The binder covered a strand edge and the neighboring hydrophobic surface of a DUF302 domain-containing protein from an unclassified Mycobacterium. An 82-residue minibinder, it laid its first strand between two target strands and rested two helices alongside. All structures and binding effects were computed, not measured.

Target: MTEPTTVVDYVARRILVALPDAYDEARARYEQLVPIVDLEACSSAGSWAAVLAAVEVQAPNGFMRYYRGDVTSVVAGSPSRWKATQYLMGNHTIAETMFRHDPSVMVYAPLRTLIYEDPAGRTRPDAPGWPSTSPACSSPASVTPGSPRSASVSTLSCRG

Starting binder: MSEVFSVPELFPLGGARAILVVDLDPEVLKDFFKDDQEAFERFIEKLIRILLALALGDEEEAEKYEIEFDEETGDITVRRRE

A model of the two together, with the target as the first chain:
Amino acid sequence: MTEPTTVVDYVARRILVALPDAYDEARARYEQLVPIVDLEACSSAGSWAAVLAAVEVQAPNGFMRYYRGDVTSVVAGSPSRWKATQYLMGNHTIAETMFRHDPSVMVYAPLRTLIYEDPAGRTRPDAPGWPSTSPACSSPASVTPGSPRSASVSTLSCRG
Amino acid sequence: MSEVFSVPELFPLGGARAILVVDLDPEVLKDFFKDDQEAFERFIEKLIRILLALALGDEEEAEKYEIEFDEETGDITVRRRE
């Protein structure tokens, strides 16, 4: 039996960061920390070394935005009541160090990020009505709110 | 003073708050950095620092945190220096 496709499984982590600002301010702060990429400046630089230098200037935090999708506006008029903006954030000078070895990396870079408003807390894995198919390994319920701060917990998905 | 946090512990999700979501693919990232562990750690440190700045609402406050890697387990921990 010949397989028409190849399946590659991988482990992913989903990080949920509670932001102290209201939705519009949170977006503004994110967009300030992750500035939009100036691809024209990069393409006009004249050498890869000049591109690297330009990126160091325009991305002081190491990341830039390659895409911004205002989902709230896209679905305006629908029954939806959520506010959300999706992004692609990355740095093509870092991605190139991987791309030169394997171009398939570009399915994983830049990173997908999302900022959304959930004032009722209904989209968290531990919320009432959450779909039963959520992976248990990504549940924030493993960390008790108000626990002693000296407890060592790693929730970031950089483990091998 | 050192405090170790997971992201959910920094800000409880009560009230009207925005949430940032990011997916990571650690096997892809580690594999593409090959044997350059330092480059991988620098990439992750920059990412975590952005997440901290957003969670705290203050870029300067985020710089007071240290990001530590456990080379044996691959764990990443975040600790406030002050």
């Amino acid at each position: 039996m010949t397989e028409p496709t190849t399946v590659v499984d991988y482990v992913a982590r989903r990080i949920l960061v509670a932001l102290p600002d209201a939705y519009d301010e949170a977006r503004a702060r994110y967009e300030q920390l992750v500035p939009i990429v100036d691809l024209e400046a990069c393409s006009s630089a004249g050498s890869w070394a000049a591109v690297l230098a330009a990126v160091e200037v325009q991305a002081p935090n190491g990341f830039m935005r390659y895409y911004r999708g205002d989902v709230t506006s896209v679905v305006a008029g629908s029954p939806s009541r959520w506010k959300a903006t999706q992004y692609l954030m990355g740095n093509h000078t870092i991605a190139e160090t991987m791309f030169r070895h394997d171009p398939s990396v570009m399915v994983y870079a830049p990173l997908r990020t999302l900022i959304y408003e959930d004032p009722a807390g209904r989209t968290r894995p531990d919320a009432p009505g959450w779909p039963s198919t959520s992976p248990a390994c990504s549940s924030p319920a493993s960390v008790t709110p108000g626990s002693p701060r000296s407890a060592s917990v790693s929730t970031l998905s950089c483990r091998g | 003073m050192s405090e170790v946090f997971s992201v959910p512990e920094l800000f409880p999700l009560g009230g009207a708050r925005a949430i940032l979501v990011v997916d990571l693919d650690p096997e892809v990232l580690k594999d593409f950095f090959k044997d350059d562990q330092e480059a991988f750690e620098r990439f992750i440190e920059k990412l975590i620092r952005i997440l901290l700045a957003l969670a705290l609402g203050d870029e300067e406050e985020a710089e007071k945190y240290e990001i530590e890697f456990d080379e044996e387990t691959g764990d990443i921990t975040v600790r406030r220096r002050e």

Round 1 put arginine in place of the binder's Leu13, serine in place of Ala18, threonine in place of Ile19 and histidine in place of Ala55. The old residues had touched the target's Arg124, Leu19, Leu16/Tyr116 and, faintly, Val17 to Pro20, respectively. Against the starting design, this variant likely won on binding, and it became the best design so far. The new side chains hydrogen-bonded, in order, to the target's Gly121 backbone, Asp21 backbone, Asp118 and Ala18 backbone. Polar groups probably suited this rim, though no single mutation could be credited.

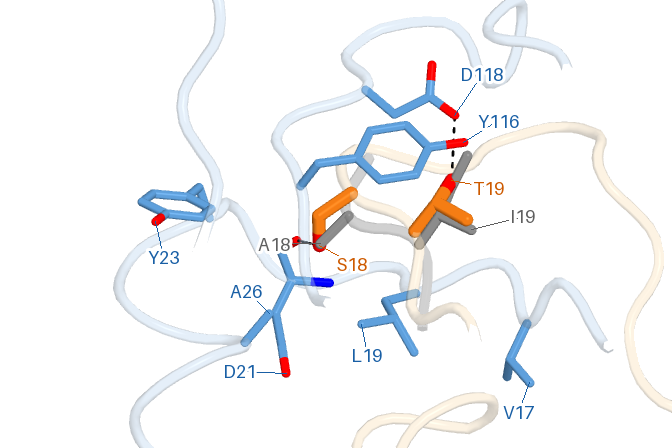
Threonine in place of Ile19 and serine in place of Ala18 near the target's Asp118 and Asp21, with old side chains gray, new ones orange and target residues blue. Dashes in these pictures mark polar contacts in a single prediction; a bond that most other predictions lack is treated as absent in the text.

Round 2 tried threonine in place of Ser18, arginine in place of Leu20, threonine in place of Val21 and valine in place of Glu27. The first three had paired with the target's Leu19, Val17 and Leu114, and Glu27 had touched its Gly160. Predicted recognition of the target was poorer. The binder shifted and those pairings disappeared, perhaps because arginine could not occupy leucine's greasy site against the target's Tyr30 and Ile115.

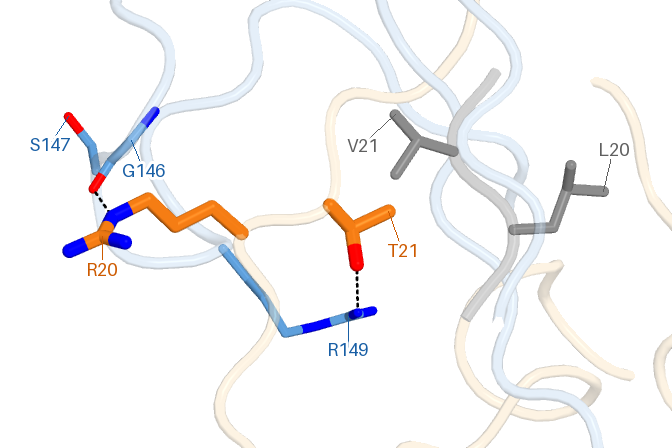
Arginine in place of Leu20 and threonine in place of Val21, with the old binder overlaid on the new pose, near the target's Gly146, Ser147 and Arg149.

Round 3 introduced proline in place of Asp25, which had grazed the target's Tyr10 and Val11, and phenylalanine in place of Leu51, which had touched its Val17. The modelled hold tightened, and both mutations were carried forward. Proline lay against the target's Tyr10 and Tyr108, while phenylalanine reached its Ile15 as well as Val17. Fuller nonpolar packing at either site may have helped.

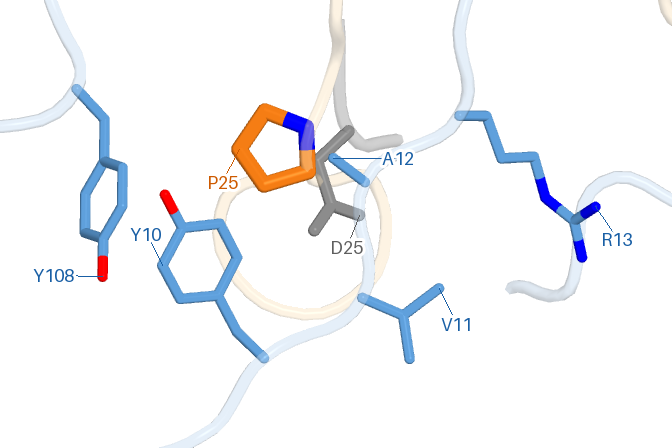
Proline in place of Asp25, beside the target's Tyr10 and Tyr108.

Round 4 used threonine in place of Arg13, leucine in place of Ala16, asparagine in place of Thr19 and methionine in place of Phe51. Arg13 and Thr19 had bonded to the target's Asp118, Ala16 to its Ala120 backbone, and Phe51 had covered its Ile15 and Val17. The predicted interaction suffered. Methionine kept its partners, but the pose moved and the bonds to that target loop were lost, a plausible cause.

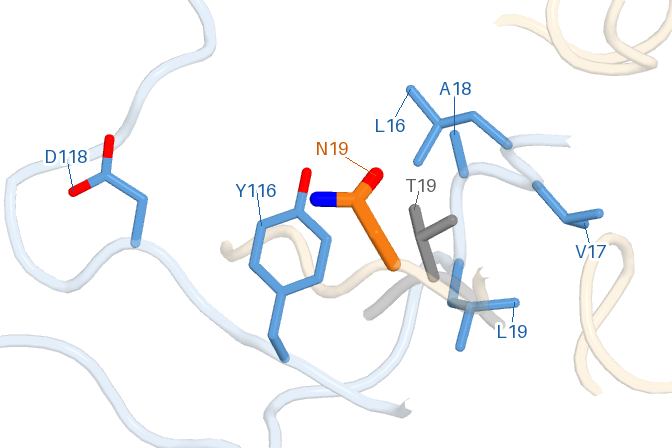
Asparagine in place of Thr19, near the target's Leu16, Tyr116 and Asp118.

Round 5 placed lysine in place of Arg17, whose backbone had bonded to the target's Leu19 and Asp118, and aspartate in place of Lys46, which had skimmed its Asn61 to Phe63. Against the best design so far, the pair likely tied on binding and was not kept. Aspartate touched the target's Phe63, and lysine retained arginine's contacts, as expected for bonds made by the main chain.

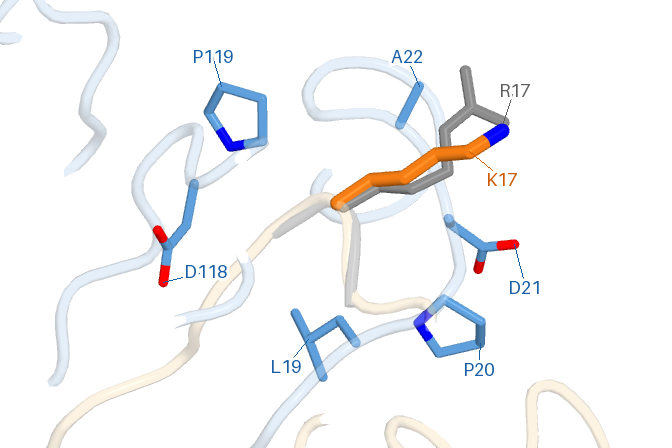
Lysine in place of Arg17, beside the target's Leu19 to Ala22 and Asp118.

Round 6 combined lysine in place of Arg17, which had also rested on the target's Pro20 to Ala22, with methionine in place of Asp31, which had no stable partner. Predicted recognition was intact, and the design stayed unchanged. Lysine again matched arginine, and methionine found nothing to touch.

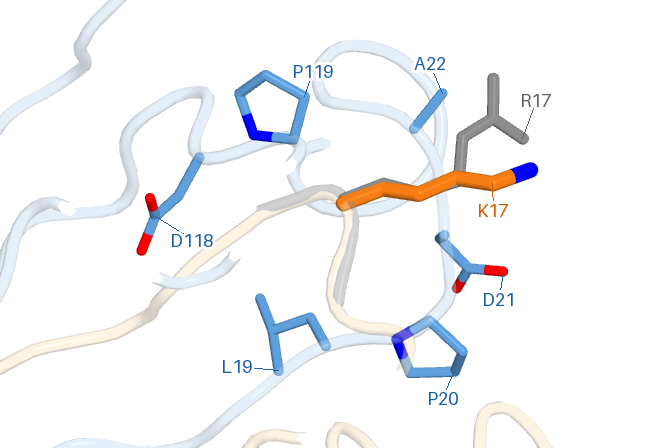
Lysine in place of Arg17, with the target's Pro20, Asp21 and Ala22.

Round 7 set aspartate in place of Ala16, which had touched the target's Ala18 and Ala120, and glutamate in place of Leu47, which had nestled against its Phe63, Met89 and Leu111. The computed hold became far looser. The binder moved, aspartate made only glancing contacts, and glutamate kept just the target's Phe63. Burying a charge in that hydrophobic patch was probably costly, and aspartate near the target's Asp118 may have added repulsion.

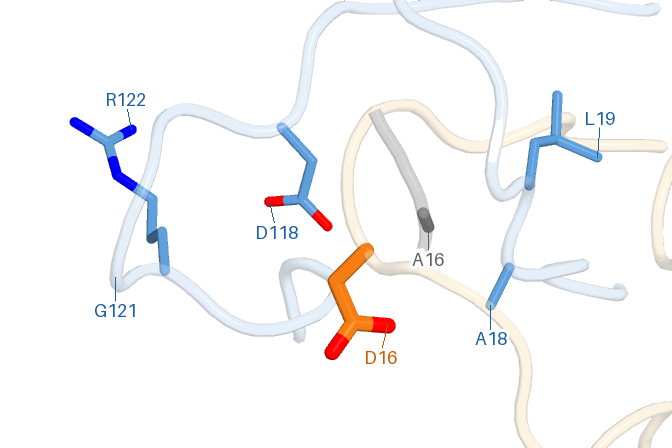
Aspartate in place of Ala16, near the target's Ala18, Leu19 and Asp118.

Round 8 tested alanine in place of Val21, which had lain on the target's Arg14, Leu16, Leu114 and Tyr116, and valine in place of Leu24, which had met its Ile15 and Leu111. The modelled interaction was essentially unaffected, and neither was adopted. The pose shifted and packing thinned, but both residues kept their backbone hydrogen bonds, which seemingly mattered more than side-chain size.

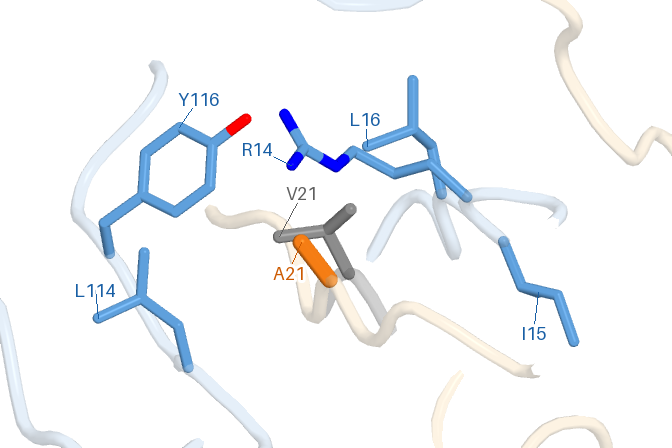
Alanine in place of Val21, facing the target's Arg14, Leu16, Leu114 and Tyr116.

Round 9 brought lysine in place of Arg17, glutamine in place of Glu27, tryptophan in place of Phe33 and valine in place of Gly74. Besides Arg17's contacts with the target's Leu19 to Ala22 and Asp118, only Phe33 had lasting partners, the target's Ile94 and Met98. The variant likely tied on binding and was set aside. Tryptophan made no consistent contact, suggesting that Phe33's packing was dispensable.

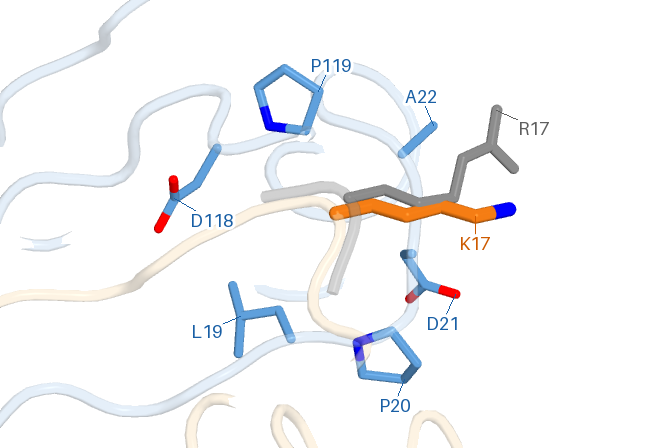
Lysine in place of Arg17, near the target's Leu19, Asp118 and Pro119.

Round 10 had glutamine in place of Arg13 and leucine in place of each of Ala16, Asp23 and Lys30. Arg13 and Asp23 had formed salt bridges with the target's Asp118 and Arg14, Ala16 had bonded to its Ala120, and Lys30 had been free. Recognition was predicted to be poorer. Leu16 and Leu23 of the binder found new backbone partners, but glutamine found none and both bridges vanished. As in round 4, positions 13 and 16 changed together, so their effects could not be separated.

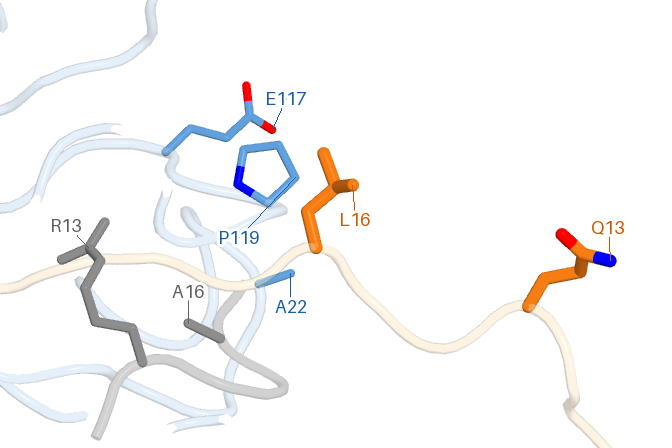
Leucine in place of Ala16 and glutamine in place of Arg13, with the old binder overlaid on the new pose, near the target's Ala22, Glu117 and Pro119.

Round 11 paired glycine in place of Met1, which had no regular contact, with valine in place of Leu24, which had touched the target's Ile15 and Leu111. The predicted hold was neither tighter nor looser, so nothing was carried forward. Valine lost that packing in a shifted pose but still bonded to the target's Arg13 backbone, which apparently sufficed.

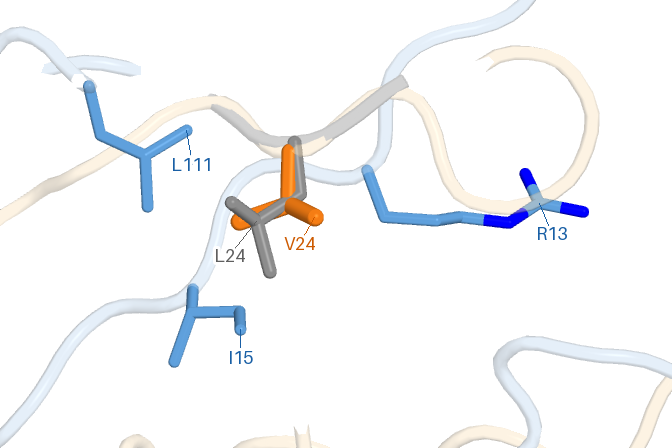
Valine in place of Leu24, near the target's Arg13, Ile15 and Leu111.

Round 12 put tyrosine in place of both Leu20 and Leu47, aspartate in place of Leu54 and arginine in place of Phe69. The leucines had covered much of the target's hydrophobic face, including Val17, Tyr30, Leu33 and Phe63, while Phe69 had lain outside the interface. The predicted interaction suffered severely. No reliable binding arrangement emerged, plausibly because bulkier or charged groups disrupted that face or the binder's own fold.

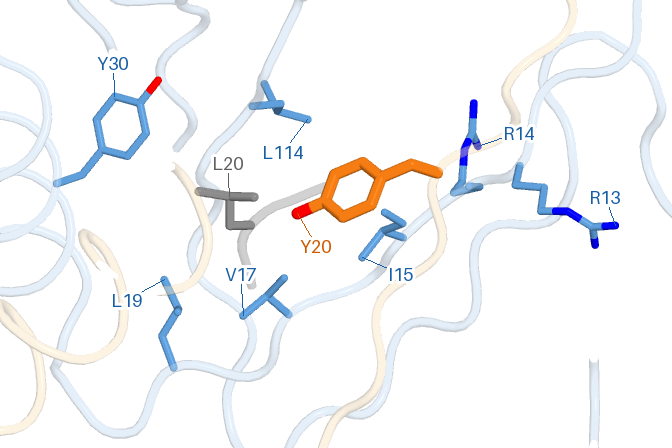
Tyrosine in place of Leu20, overlaid on the earlier design's pose, near the target's Val17, Leu19 and Tyr30.

Round 13 tried histidine in place of both Leu24 and Leu47, proline in place of Ile50 and valine in place of Phe51. Together these had touched the target's Ile15, Val17, Val34, Phe63, Met89 and Leu111. Against the best design so far, the variant likely lost on binding by a wide margin. It could not be placed on the target with any certainty. Proline may have broken the binder's second helix, while the histidines brought polarity to nonpolar sites.

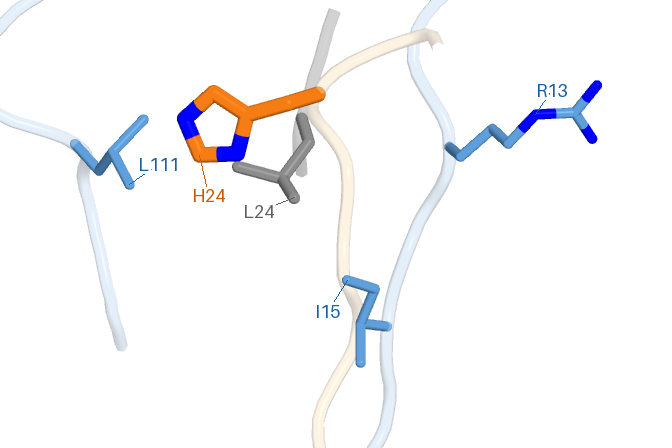
Histidine in place of Leu24, overlaid on the earlier design's pose, near the target's Arg13, Ile15 and Leu111.

Round 14 introduced aspartate in place of Val21, arginine in place of Glu27, methionine in place of Phe33 and phenylalanine in place of Ile50. Val21 had touched the target's Leu16 and Tyr116, Phe33 its Ile94 and Met98, and Ile50 its Val34, Asn61 and Phe63; Glu27 had no fixed partner. Modelled recognition was poorer. Aspartate took over the salt bridge to the target's Arg14 from the binder's Asp23, and phenylalanine moved toward the target's Tyr30 and Met89. Charge beside the target's Leu16, or crowding at binder position 50, may have been responsible.

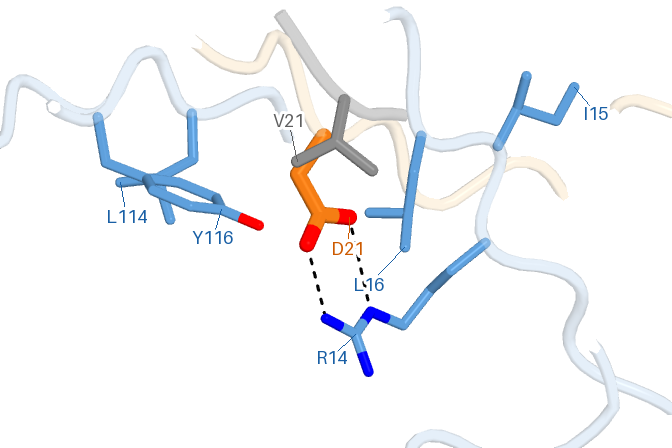
Aspartate in place of Val21, beside the target's Arg14, Leu16 and Tyr116.

Round 15 used alanine in place of Val7, glutamate in place of Pro25, valine in place of Ile50 and tyrosine in place of Phe51. Val7 had been unengaged, while the others had touched the target's Tyr10/Tyr108, Val34/Asn61/Phe63 and Ile15/Val17, respectively. The computed hold was about the same, and the variant was not retained. Glutamate kept both target tyrosines, so proline seemed inessential. The new valine and tyrosine both reached the target's Met89, perhaps offsetting lost packing.

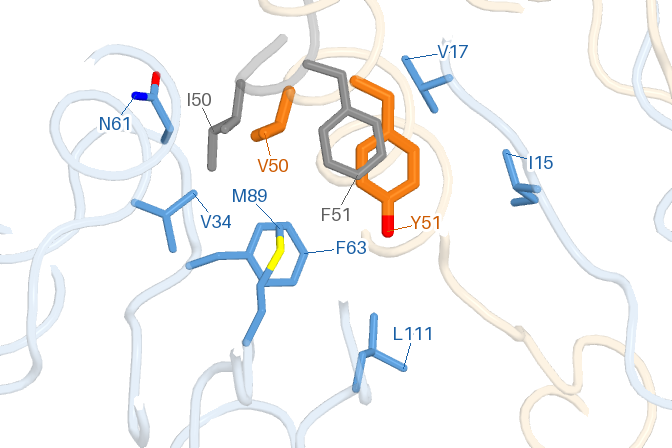
Valine in place of Ile50 and tyrosine in place of Phe51, near the target's Val17, Phe63 and Met89.

Round 16 tested histidine in place of Glu9, tryptophan in place of Phe32, methionine in place of Phe43 and glutamine in place of Asp58. Phe32 had rested on the target's Met98, Asp102, Val105 and Tyr108, and Phe43 on its Phe63 and Ile94; the acidic residues had made little or no contact. The interaction was predicted to suffer. Tryptophan kept most of its partners, but methionine only brushed the target's Phe63, making lost aromatic packing at position 43 a possible cause.

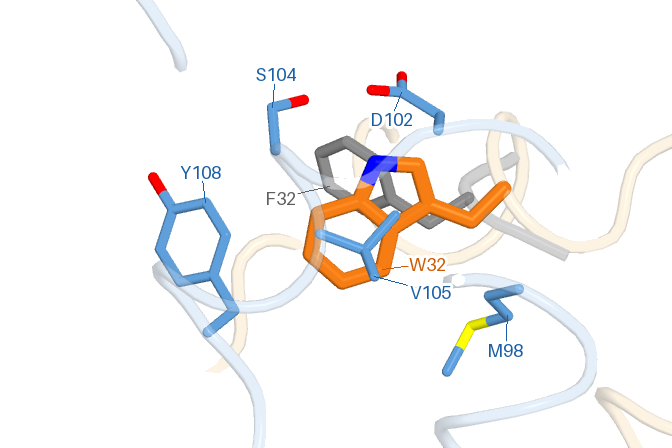
Tryptophan in place of Phe32, against the target's Met98, Val105 and Tyr108.

Round 17 set asparagine in place of Phe5, glutamine in place of Val7, glutamate in place of Leu24 and aspartate in place of Lys46. Only Leu24 had made firm contacts, including the target's Ile15 and Leu111. The variant likely lost on binding. Glutamate formed a salt bridge with the target's Arg13, but left its Leu111 as the pose shifted. Since valine had been tolerated there, the charge was a likelier problem than the lost packing.

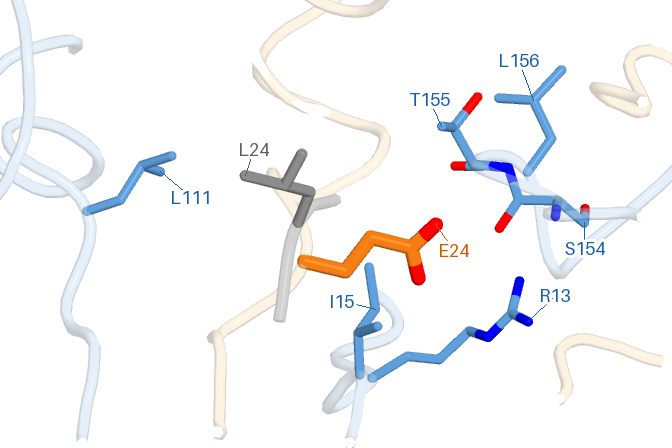
Glutamate in place of Leu24, near the target's Arg13, Ile15 and Leu111.

The best design overall was that of round 3, predicted to bind better than the start. It carried Arg13, Ser18, Thr19, Pro25, Phe51 and His55.

Final binder: MSEVFSVPELFPRGGARSTLVVDLPPEVLKDFFKDDQEAFERFIEKLIRIFLALHLGDEEEAEKYEIEFDEETGDITVRRRE

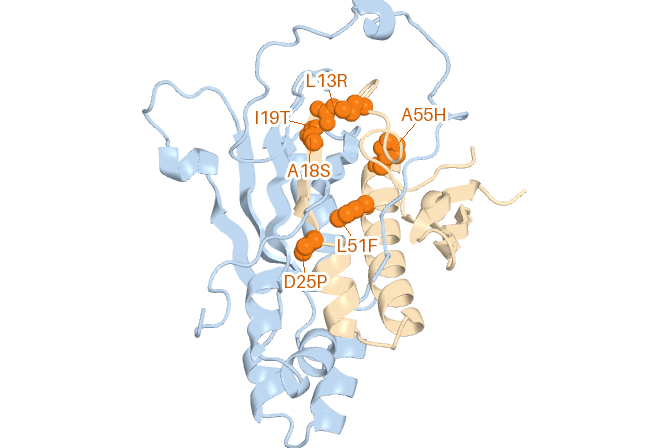
The whole final complex, with the target pale blue, the binder pale orange and side chains that differ from the start as orange spheres.

The predictions favored a binder whose residues 17 to 24 paired through their backbone with the target's strands around Ile15 and Tyr116. They favored leucine at binder positions 20, 47 and 54, phenylalanine at 43, a modest aliphatic residue at 21, 24 and 50, and an aromatic ring at 51, covering the hydrophobic face around the target's Val17, Tyr30, Phe63 and Leu111. At the rim, they favored Arg13, Ser18, Thr19 and His55 as hydrogen-bonding partners for the target's Asp118 and nearby backbone, with a small residue at 16. Binder positions 17, 25, 31, 33 and 46 tolerated the changes seen in the tied rounds. Although the mutations came in groups, the predictions argued against charge at 20, 21, 24, 47 or 54, even where it made a salt bridge, and against proline within the second helix.